Engineer: The target is MqsR, a bacterial mRNA interferase, and the site is a patch of strands bordered by loops and the start of a helix. The binder is an 85-residue minibinder.

Target sequence: MEKRRPHYDLKAIQAQMNSIETMNLTVTARHGIKAAWMSLADALAVIQRLSSENFYRSMTVHADSRVWQDVYHAEWKRRALYIKFQRHEAYFIVSFKER

Starting binder: MTVEEYLQEILALAEEFDTALEEGASVEELEEIIREMSEYQEMILKEIDKAKGASEEKRLEHYKQWFDATDALQDAMEKLKEYLQ

Structure prediction before any mutation:
């Protein structure tokens, strides 16, 4: 399923992700940040600058339609970024990569 | 097995899936690999449930591993869907 409204509150995400440690990056997301030639601090700065204008799409996980992922599009030094959030007890960055 | 060990098995199966796909394996063979990945993902959930009393740090580490396993499984399923088209 897909929708054009965020499933998660971006301000709540940003309130949690106020440091490198609280970004809760998966290995996949860490690899994507590195592949984009960004530091973890650069990624944090991008997360903190996101607004509703960056929102792209919300979609369910293919294996479980009760689990939502919010996708944001951002830019860093003219690089187009794809950022995906998911929640389980806390918010996680499950994808962060150049698109 | 630990969550980490189950995740490593899923990643190995994902690599096996990619190789089989490139070599033109049958749909049945590809579906069997996905089924094995799904079984290990379910085992991750069982291990996470067993560790509900663990520290927050340990639980969040488990969830990151669970999400990486899910991503690998979803990627394989998406590739199979495209292969069938």
């Amino acid at each position: 399923m897909e929708k054009r409204r965020p499933h998660y509150d971006l301000k709540a995400i940003q309130a949690q992700m106020n440091s490198i440690e609280t970004m809760n990056l998966t290995v996949t997301a860490r690899h994507g940040i590195k592949a984009a030639w960004m530091s973890l601090a650069d990624a944090l700065a991008v997360i903190q600058r996101l607004s509703s204008e960056n929102f792209y799409r919300s979609m369910t996980v293919h294996a479980d339609s009760r689990v939502w992922q919010d996708v944001y599009h951002a830019e860093w030094k003219r690089r187009a970024l794809y950022i995906k959030f998911q929640r389980h007890e806390a918010y996680f960055i499950v994808s962060f990569k150049e698109r | 097995m630990t969550v980490e060990e189950y995740l490593q098995e899923i990643l190995a199966l994902a690599e096996e899936f990619d190789t089989a796909l490139e070599e033109g394996a049958s749909v049945e063979e590809l579906e069997e690999i996905i089924r094995e990945m799904s079984e290990y993902q379910e085992m991750i959930l069982k291990e996470i449930d067993k560790a509900k009393g663990a520290s927050e740090e340990k639980r969040l580490e488990h969830y990151k591993q669970w999400f990486d396993a899910t991503d690998a499984l979803q990627d394989a399923m998406e590739k199979l869907k495209e292969y069938l088209q």

How do they meet?

Analyst: Every structure and binding effect we discuss is a computed prediction, not a measurement. The binder uses helix 3. Its R59, Y63 and W66 face the target's H88–E89 loop, while L60, K64 and F67 gather around target F92. Binder D68 hydrogen-bonds to target V27 and T28, and T70, Q74 and M77 lie along target V61 and H62.

Engineer: The first round pairs W66L with Q74F. What happens?

Analyst: W66 rests on target H88, and Q74 on target V61 and H62. Predicted affinity falls sharply, and the variant has no reliable placement. Leucine may cover the histidine less well than a broad ring, but either swap could be responsible.

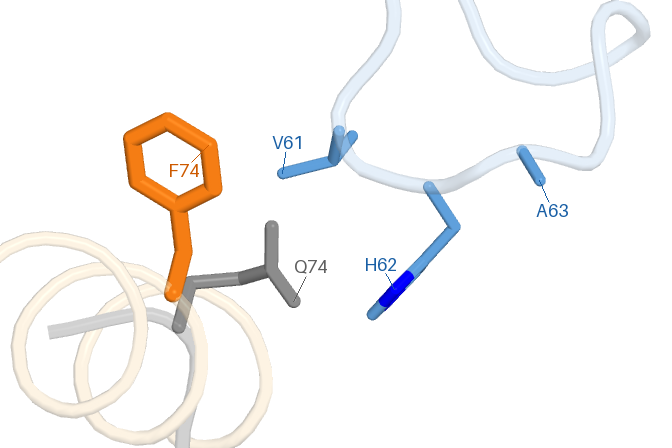
Q74F near target V61, H62 and A63, with the old side chain gray, the new one orange and target residues blue. The close-ups each come from a single predicted structure, whose polar contacts are dashed; the description keeps to bonds found in a majority of the models.

Engineer: What about F67T, again on the starting design?

Analyst: F67 lies against target T26, Q86, F92 and V94. Predicted binding is improved, making this the running best. Threonine touches target T26, Q86 and I93 and hydrogen-bonds to Q86. The binder shifts off target F92, bringing its E56 and L60 onto target Y91. A smaller side chain probably lets the helix settle more comfortably against the strands.

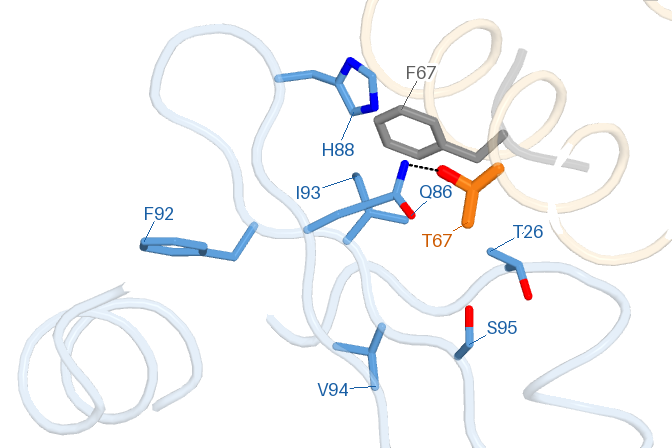
F67T among target T26, Q86, F92, I93 and V94.

Engineer: With T67 carried forward, how does D68H fare?

Analyst: D68 hydrogen-bonds to target T26 and T28 and to the backbone of V27 and T28. The swap is predicted to destabilize the complex greatly, and no dependable pose emerges. A carboxylate suits the exposed backbone amides at the start of a helix, a role the bulkier histidine probably cannot fill.

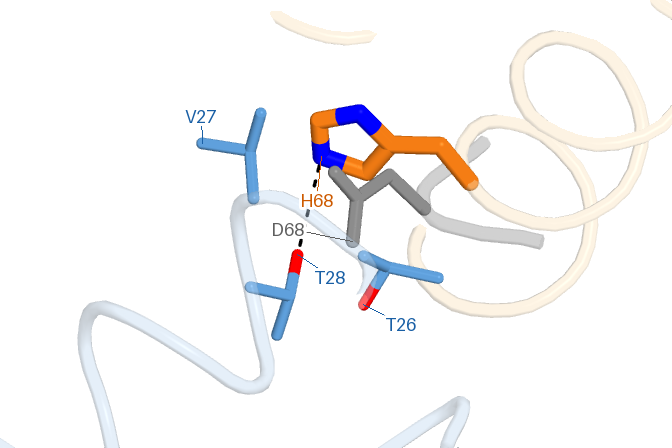
D68H beside target T26, V27 and T28.

Engineer: And Y63L together with Q74K?

Analyst: Y63 contacts target H88, E89, Y91 and I93, with a hydrogen bond to E89. Q74 now bonds to target Q69 and the H62 backbone. Predicted binding is much reduced, leaving the new contacts uncertain. Losing tyrosine's ring and hydroxyl may matter, as may lysine's inability to accept hydrogen bonds.

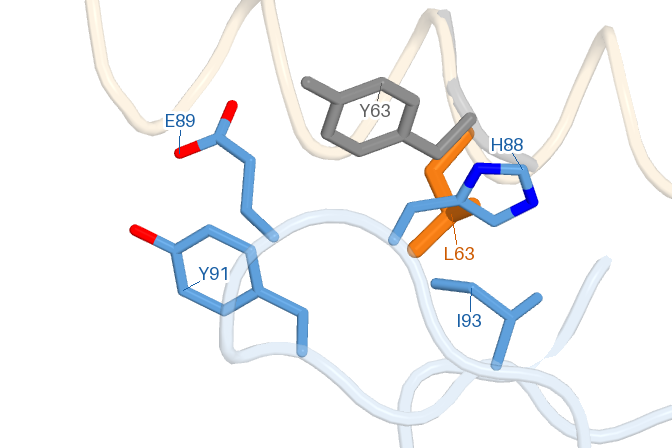
Y63L laid onto the earlier design's pose, near target H88, E89, Y91 and I93.

Engineer: What does W66M do alone?

Analyst: In the running best, W66 spans target V61, D64, V67 and H88. Predicted affinity falls. Methionine finds no lasting contact, and the binder slides from target Y91 toward F92, with its L11 reaching target V27. A thin, flexible chain seems unable to replace the wide face of tryptophan.

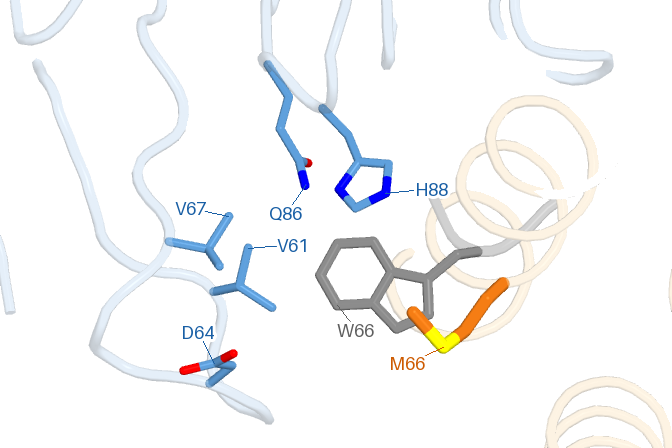
W66M with target V61, D64, V67 and H88.

Engineer: How does the round with D71G go?

Analyst: D71 forms a salt bridge with target K84 and a hydrogen bond with S95. There is a large fall in predicted affinity, with no convincing bound arrangement. Glycine has no side chain to make either interaction, and its flexibility may also loosen helix 3.

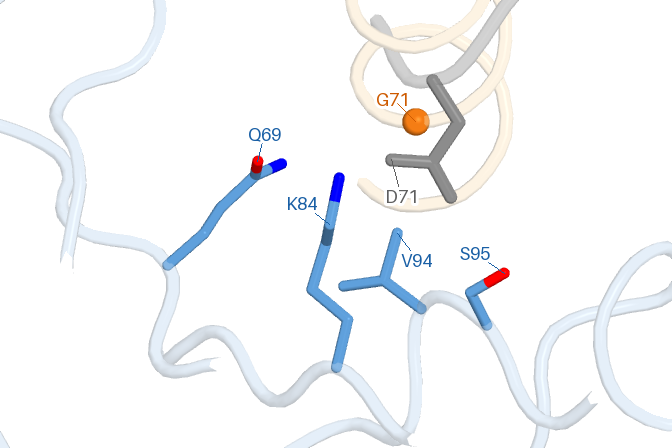
D71G near target Q69, K84, V94 and S95.

Engineer: Suppose Y63F comes with W66L?

Analyst: Both original rings touch target H88, with Y63 also bonding to target E89 and W66 reaching target V61, D64 and V67. The pair is predicted to destabilize the complex severely, and its geometry is unresolved. Phenylalanine lacks the hydroxyl and leucine offers less surface, so either loss could contribute.

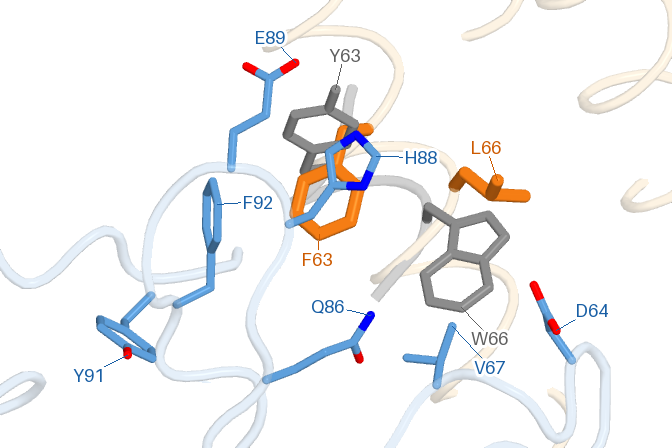
Y63F and W66L near target D64, V67, H88, E89 and Y91.

Engineer: What follows from L60P?

Analyst: L60 sits against target N24 and Y91. Predicted binding is greatly reduced. Proline only grazes target E89, and the binder shifts, losing its hydrogen bonds from E56 to target Y91 and from Y63 to target E89. New contacts with target V27 and Q86 do not compensate. Proline lacks a backbone amide hydrogen and probably distorts helix 3.

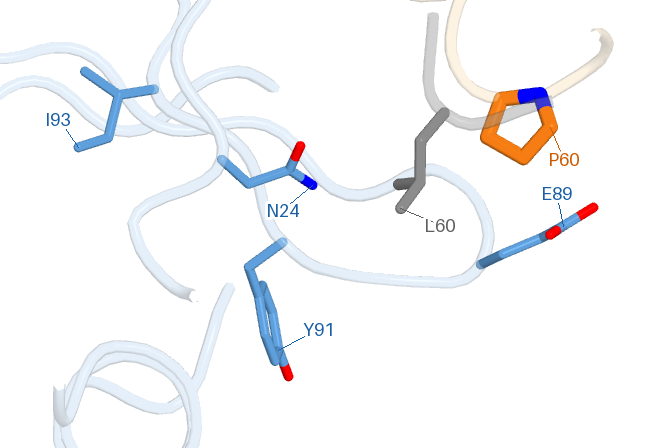
L60P with target N24, E89, Y91 and I93.

Engineer: And L60K combined with W66Y?

Analyst: L60 meets target N24 and Y91, while W66 covers the patch around target V67 and H88. Predicted affinity falls steeply, and the binder cannot be placed with confidence. A charge at a packing position or a smaller ring might each be costly, but this round cannot separate them.

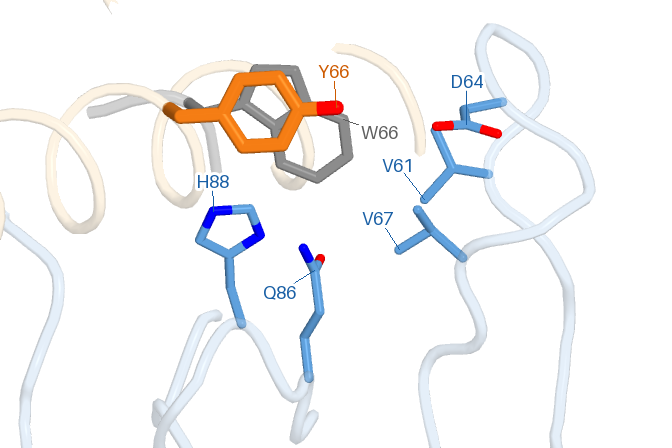
W66Y beside target V61, D64, V67 and H88.

Engineer: How about Y63S with D68W?

Analyst: Y63 lies along the target's H88–E89 loop, and D68 bonds to target T26, V27 and T28. Together the swaps are predicted to destabilize the complex heavily. No trustworthy pose results. Serine probably leaves a gap, while tryptophan puts bulk where a compact hydrogen-bond acceptor fits.

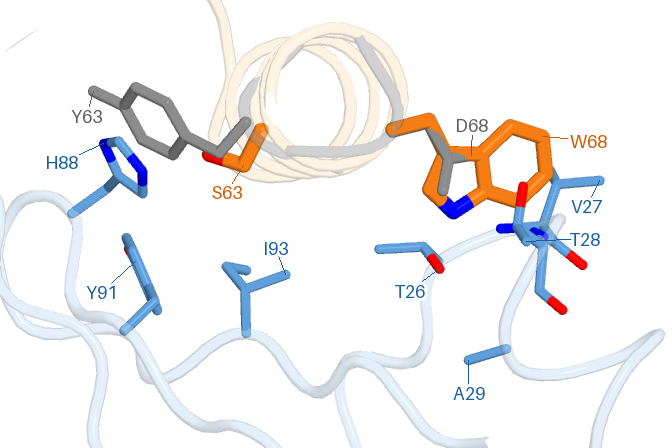
Y63S and D68W laid onto the earlier design's pose, near target T26, V27, T28, H88 and Y91.

Engineer: What is the effect of R59Y?

Analyst: R59 makes a salt bridge with target E89. Predicted binding is strongly reduced, with no clear docking position. Tyrosine is neutral, so the likely cause is the loss of a positive partner for that glutamate.

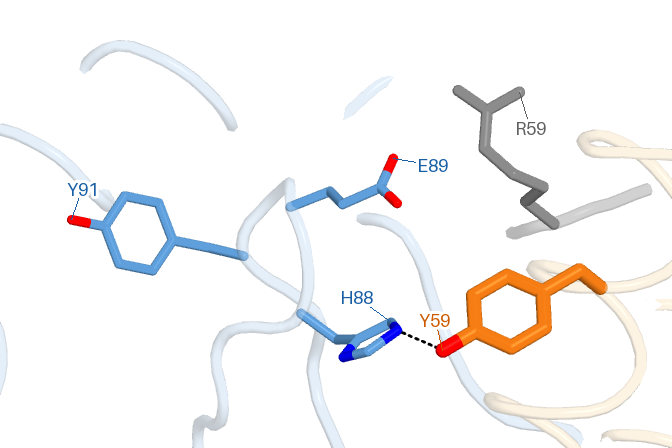
R59Y near target H88, E89 and Y91.

Engineer: This round has D68T and D71S. What comes of it?

Analyst: D68 holds the target's T26–T28 stretch, and D71 pairs with target K84 and S95. Predicted affinity falls a long way, and the contacts cannot be assigned reliably. Both replacements can hydrogen-bond, which suggests that polarity alone is insufficient and at least one position needs aspartate's charge or reach.

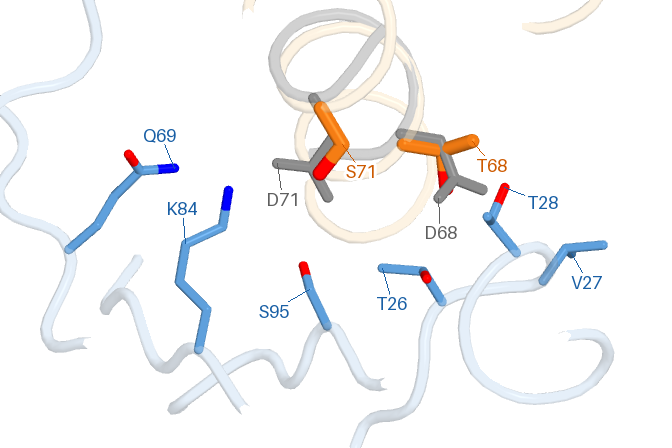
D68T and D71S laid onto the earlier design's pose, near target T26, V27, T28, K84 and S95.

Engineer: What about Q41F in helix 2, along with T70Y in helix 3?

Analyst: Q41 just brushes target A63, and T70 rests on target V61. Predicted binding is reduced. F41 makes no consistent contact, while Y70 lies on target H62 and A63. Binder Y63 loses target Y91, W66 loses target D64, and T67 loses its hydrogen bond to target Q86. The added bulk may disturb neighboring contacts, though neither swap is isolated.

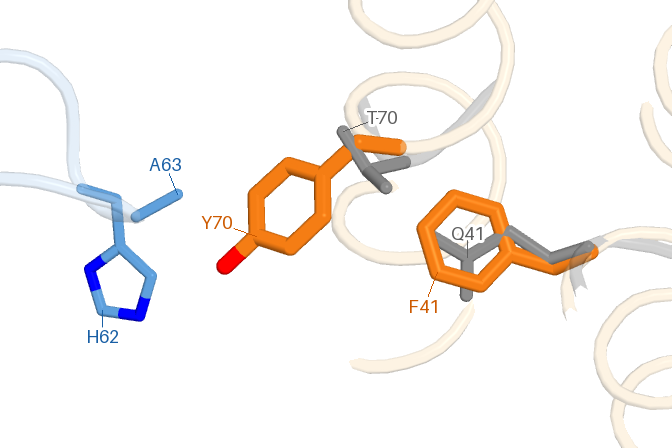
T70Y and Q41F near target H62 and A63, with the old binder laid onto the new pose.

Engineer: And E56F?

Analyst: E56, early in helix 3, touches target Y91 and hydrogen-bonds to it. The swap is predicted to destabilize the complex substantially. Phenylalanine lies against target E89 instead, and binder Y63 loses target Y91 and I93. A large nonpolar ring may sit poorly beside this acidic loop residue.

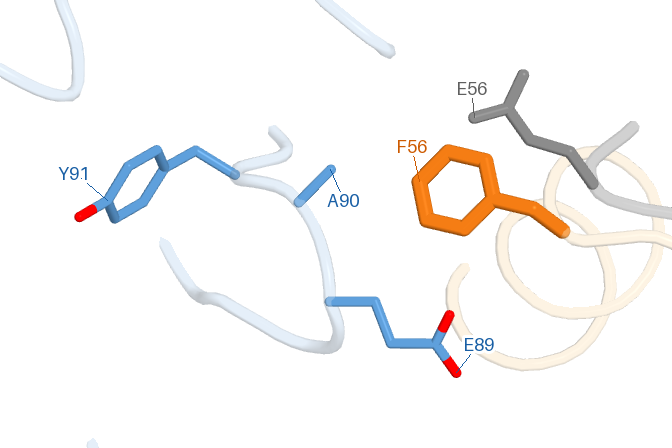
E56F beside target E89, A90 and Y91.

Engineer: The running best still carries only F67T. What happens on adding E56G and K64M?

Analyst: E56 has that bond to target Y91, and K64 lies across target N24, L25, T26 and I93. Predicted affinity rises, and this becomes the running best. G56 only skims target E89, while M64 covers target N24, L25, T26 and F92. As the binder shifts, L7 and L11 of helix 1 meet target V27, L60 leaves target Y91, and Y63 moves its hydrogen bond from target E89 to Q86.

Methionine may offer lysine's packing without the cost of burying a charge, and glycine may give the target loop room. Neither can take sole credit, but the bond to target Y91 appears dispensable.

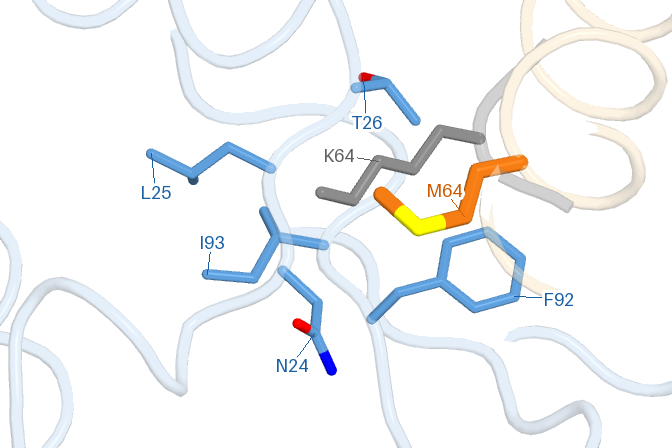
K64M among target N24, L25, T26, F92 and I93.

Engineer: With G56, M64 and T67 carried forward, how do L60M and M64Q fare?

Analyst: L60 now only lightly touches target N24, H88, A90 and F92, whereas M64 nestles against the target's N24–T26 stretch and F92. Predicted binding is sharply reduced, with no credible pose. Glutamine's polar amide may be costly to bury there, although L60M could contribute too.

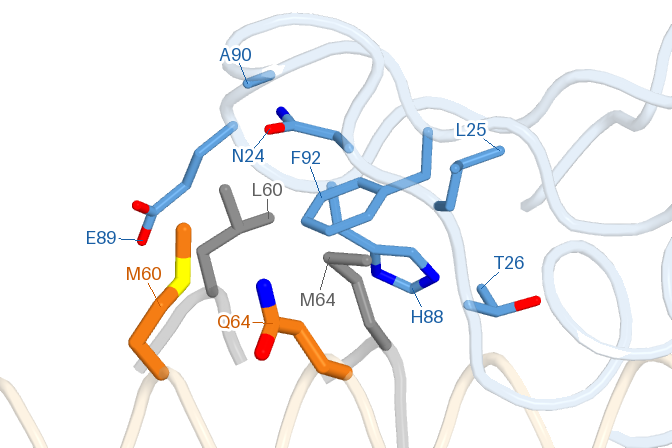
M64Q and L60M near target N24, L25, T26, H88 and F92.

Engineer: What about L11Q with D68S?

Analyst: L11 leans on target V27, and D68 bonds to target T28 and the backbone of both V27 and T28. Predicted affinity falls markedly. Q11 makes only glancing contact with target V27, T28 and H31. Serine keeps the bonds to target T28 but loses the one to V27. Both swaps loosen the hold on that valine, which plausibly explains the result.

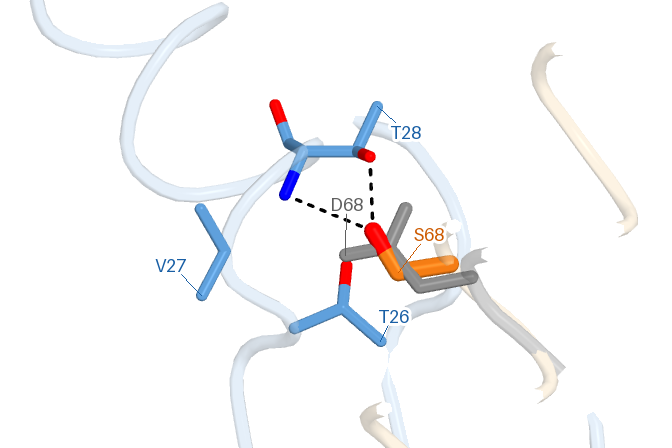
D68S beside target T26, V27 and T28.

Engineer: And Q8W in helix 1, paired with Y63L?

Analyst: Q8 scarcely reaches target V27, while Y63 bonds to target Q86 and rests on H88 and F92. These swaps are predicted to destabilize the complex greatly. W8 settles on target V27, but binder L7 and L11 lose it. L63 touches target H88, E89 and F92 without the Q86 bond, and helix 3 gains some packing elsewhere. Displaced leucines or the missing hydrogen bond may outweigh those gains.

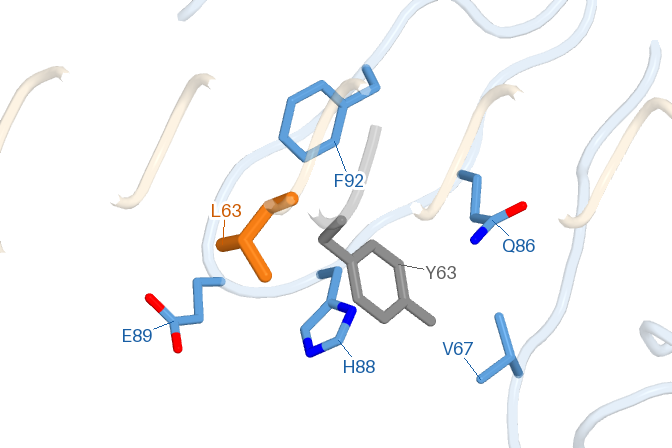
Y63L with target Q86, H88, E89 and F92.

Engineer: What does T67A do?

Analyst: T67 now touches target F92 and V94. Predicted binding is essentially unchanged, so the running best keeps threonine. Alanine retains only the contact with target F92. This suggests that the earlier gain here owes more to removing phenylalanine's bulk than to adding a hydroxyl.

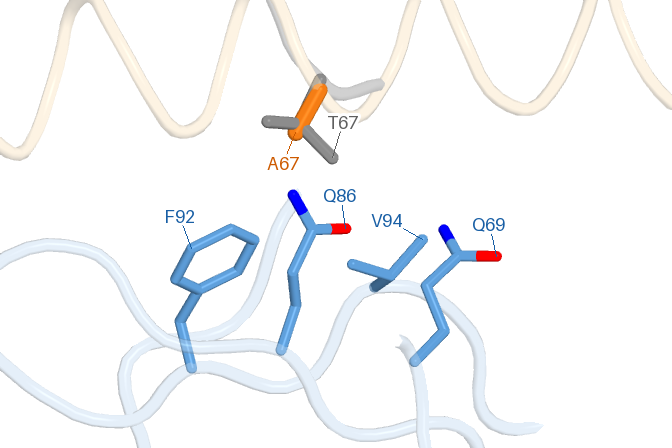
T67A near target Q69, Q86, F92 and V94.

Engineer: Which design is best overall?

Analyst: The one carrying E56G, K64M and F67T. Its predicted affinity is far above the starting design's, and its interface is modelled with confidence.

Final binder: MTVEEYLQEILALAEEFDTALEEGASVEELEEIIREMSEYQEMILKEIDKAKGASGEKRLEHYMQWTDATDALQDAMEKLKEYLQ

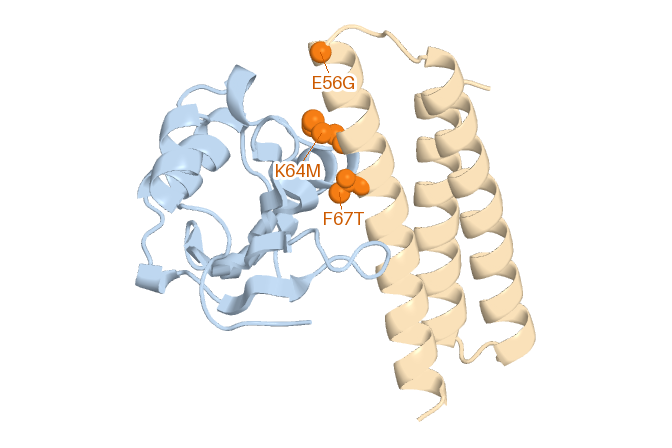
The whole final complex, with the target pale blue, the binder pale orange and side chains that differ from the start as orange spheres.

Engineer: So what does this target want from a binder?

Analyst: The predictions favor a helix with three charged anchors, each supported by a single swap: R59 for target E89, D68 for the target backbone at V27 and T28, and D71 for target K84. Between them they favor a small residue at binder position 67, either threonine or alanine.

Evidence from paired swaps is less direct. It points to tyrosine at 63, bonding to target Q86 and covering H88 and F92, methionine at 64 against target N24–T26 and F92, glycine as acceptable at 56, and helix 1 leucines on target V27. Binder W66 is worth keeping, though its support comes from earlier poses and it is not a main contact in the final one.

The predictions disfavor neutralizing the anchors, placing proline within helix 3, and putting large rings at binder positions 56, 67 or 68.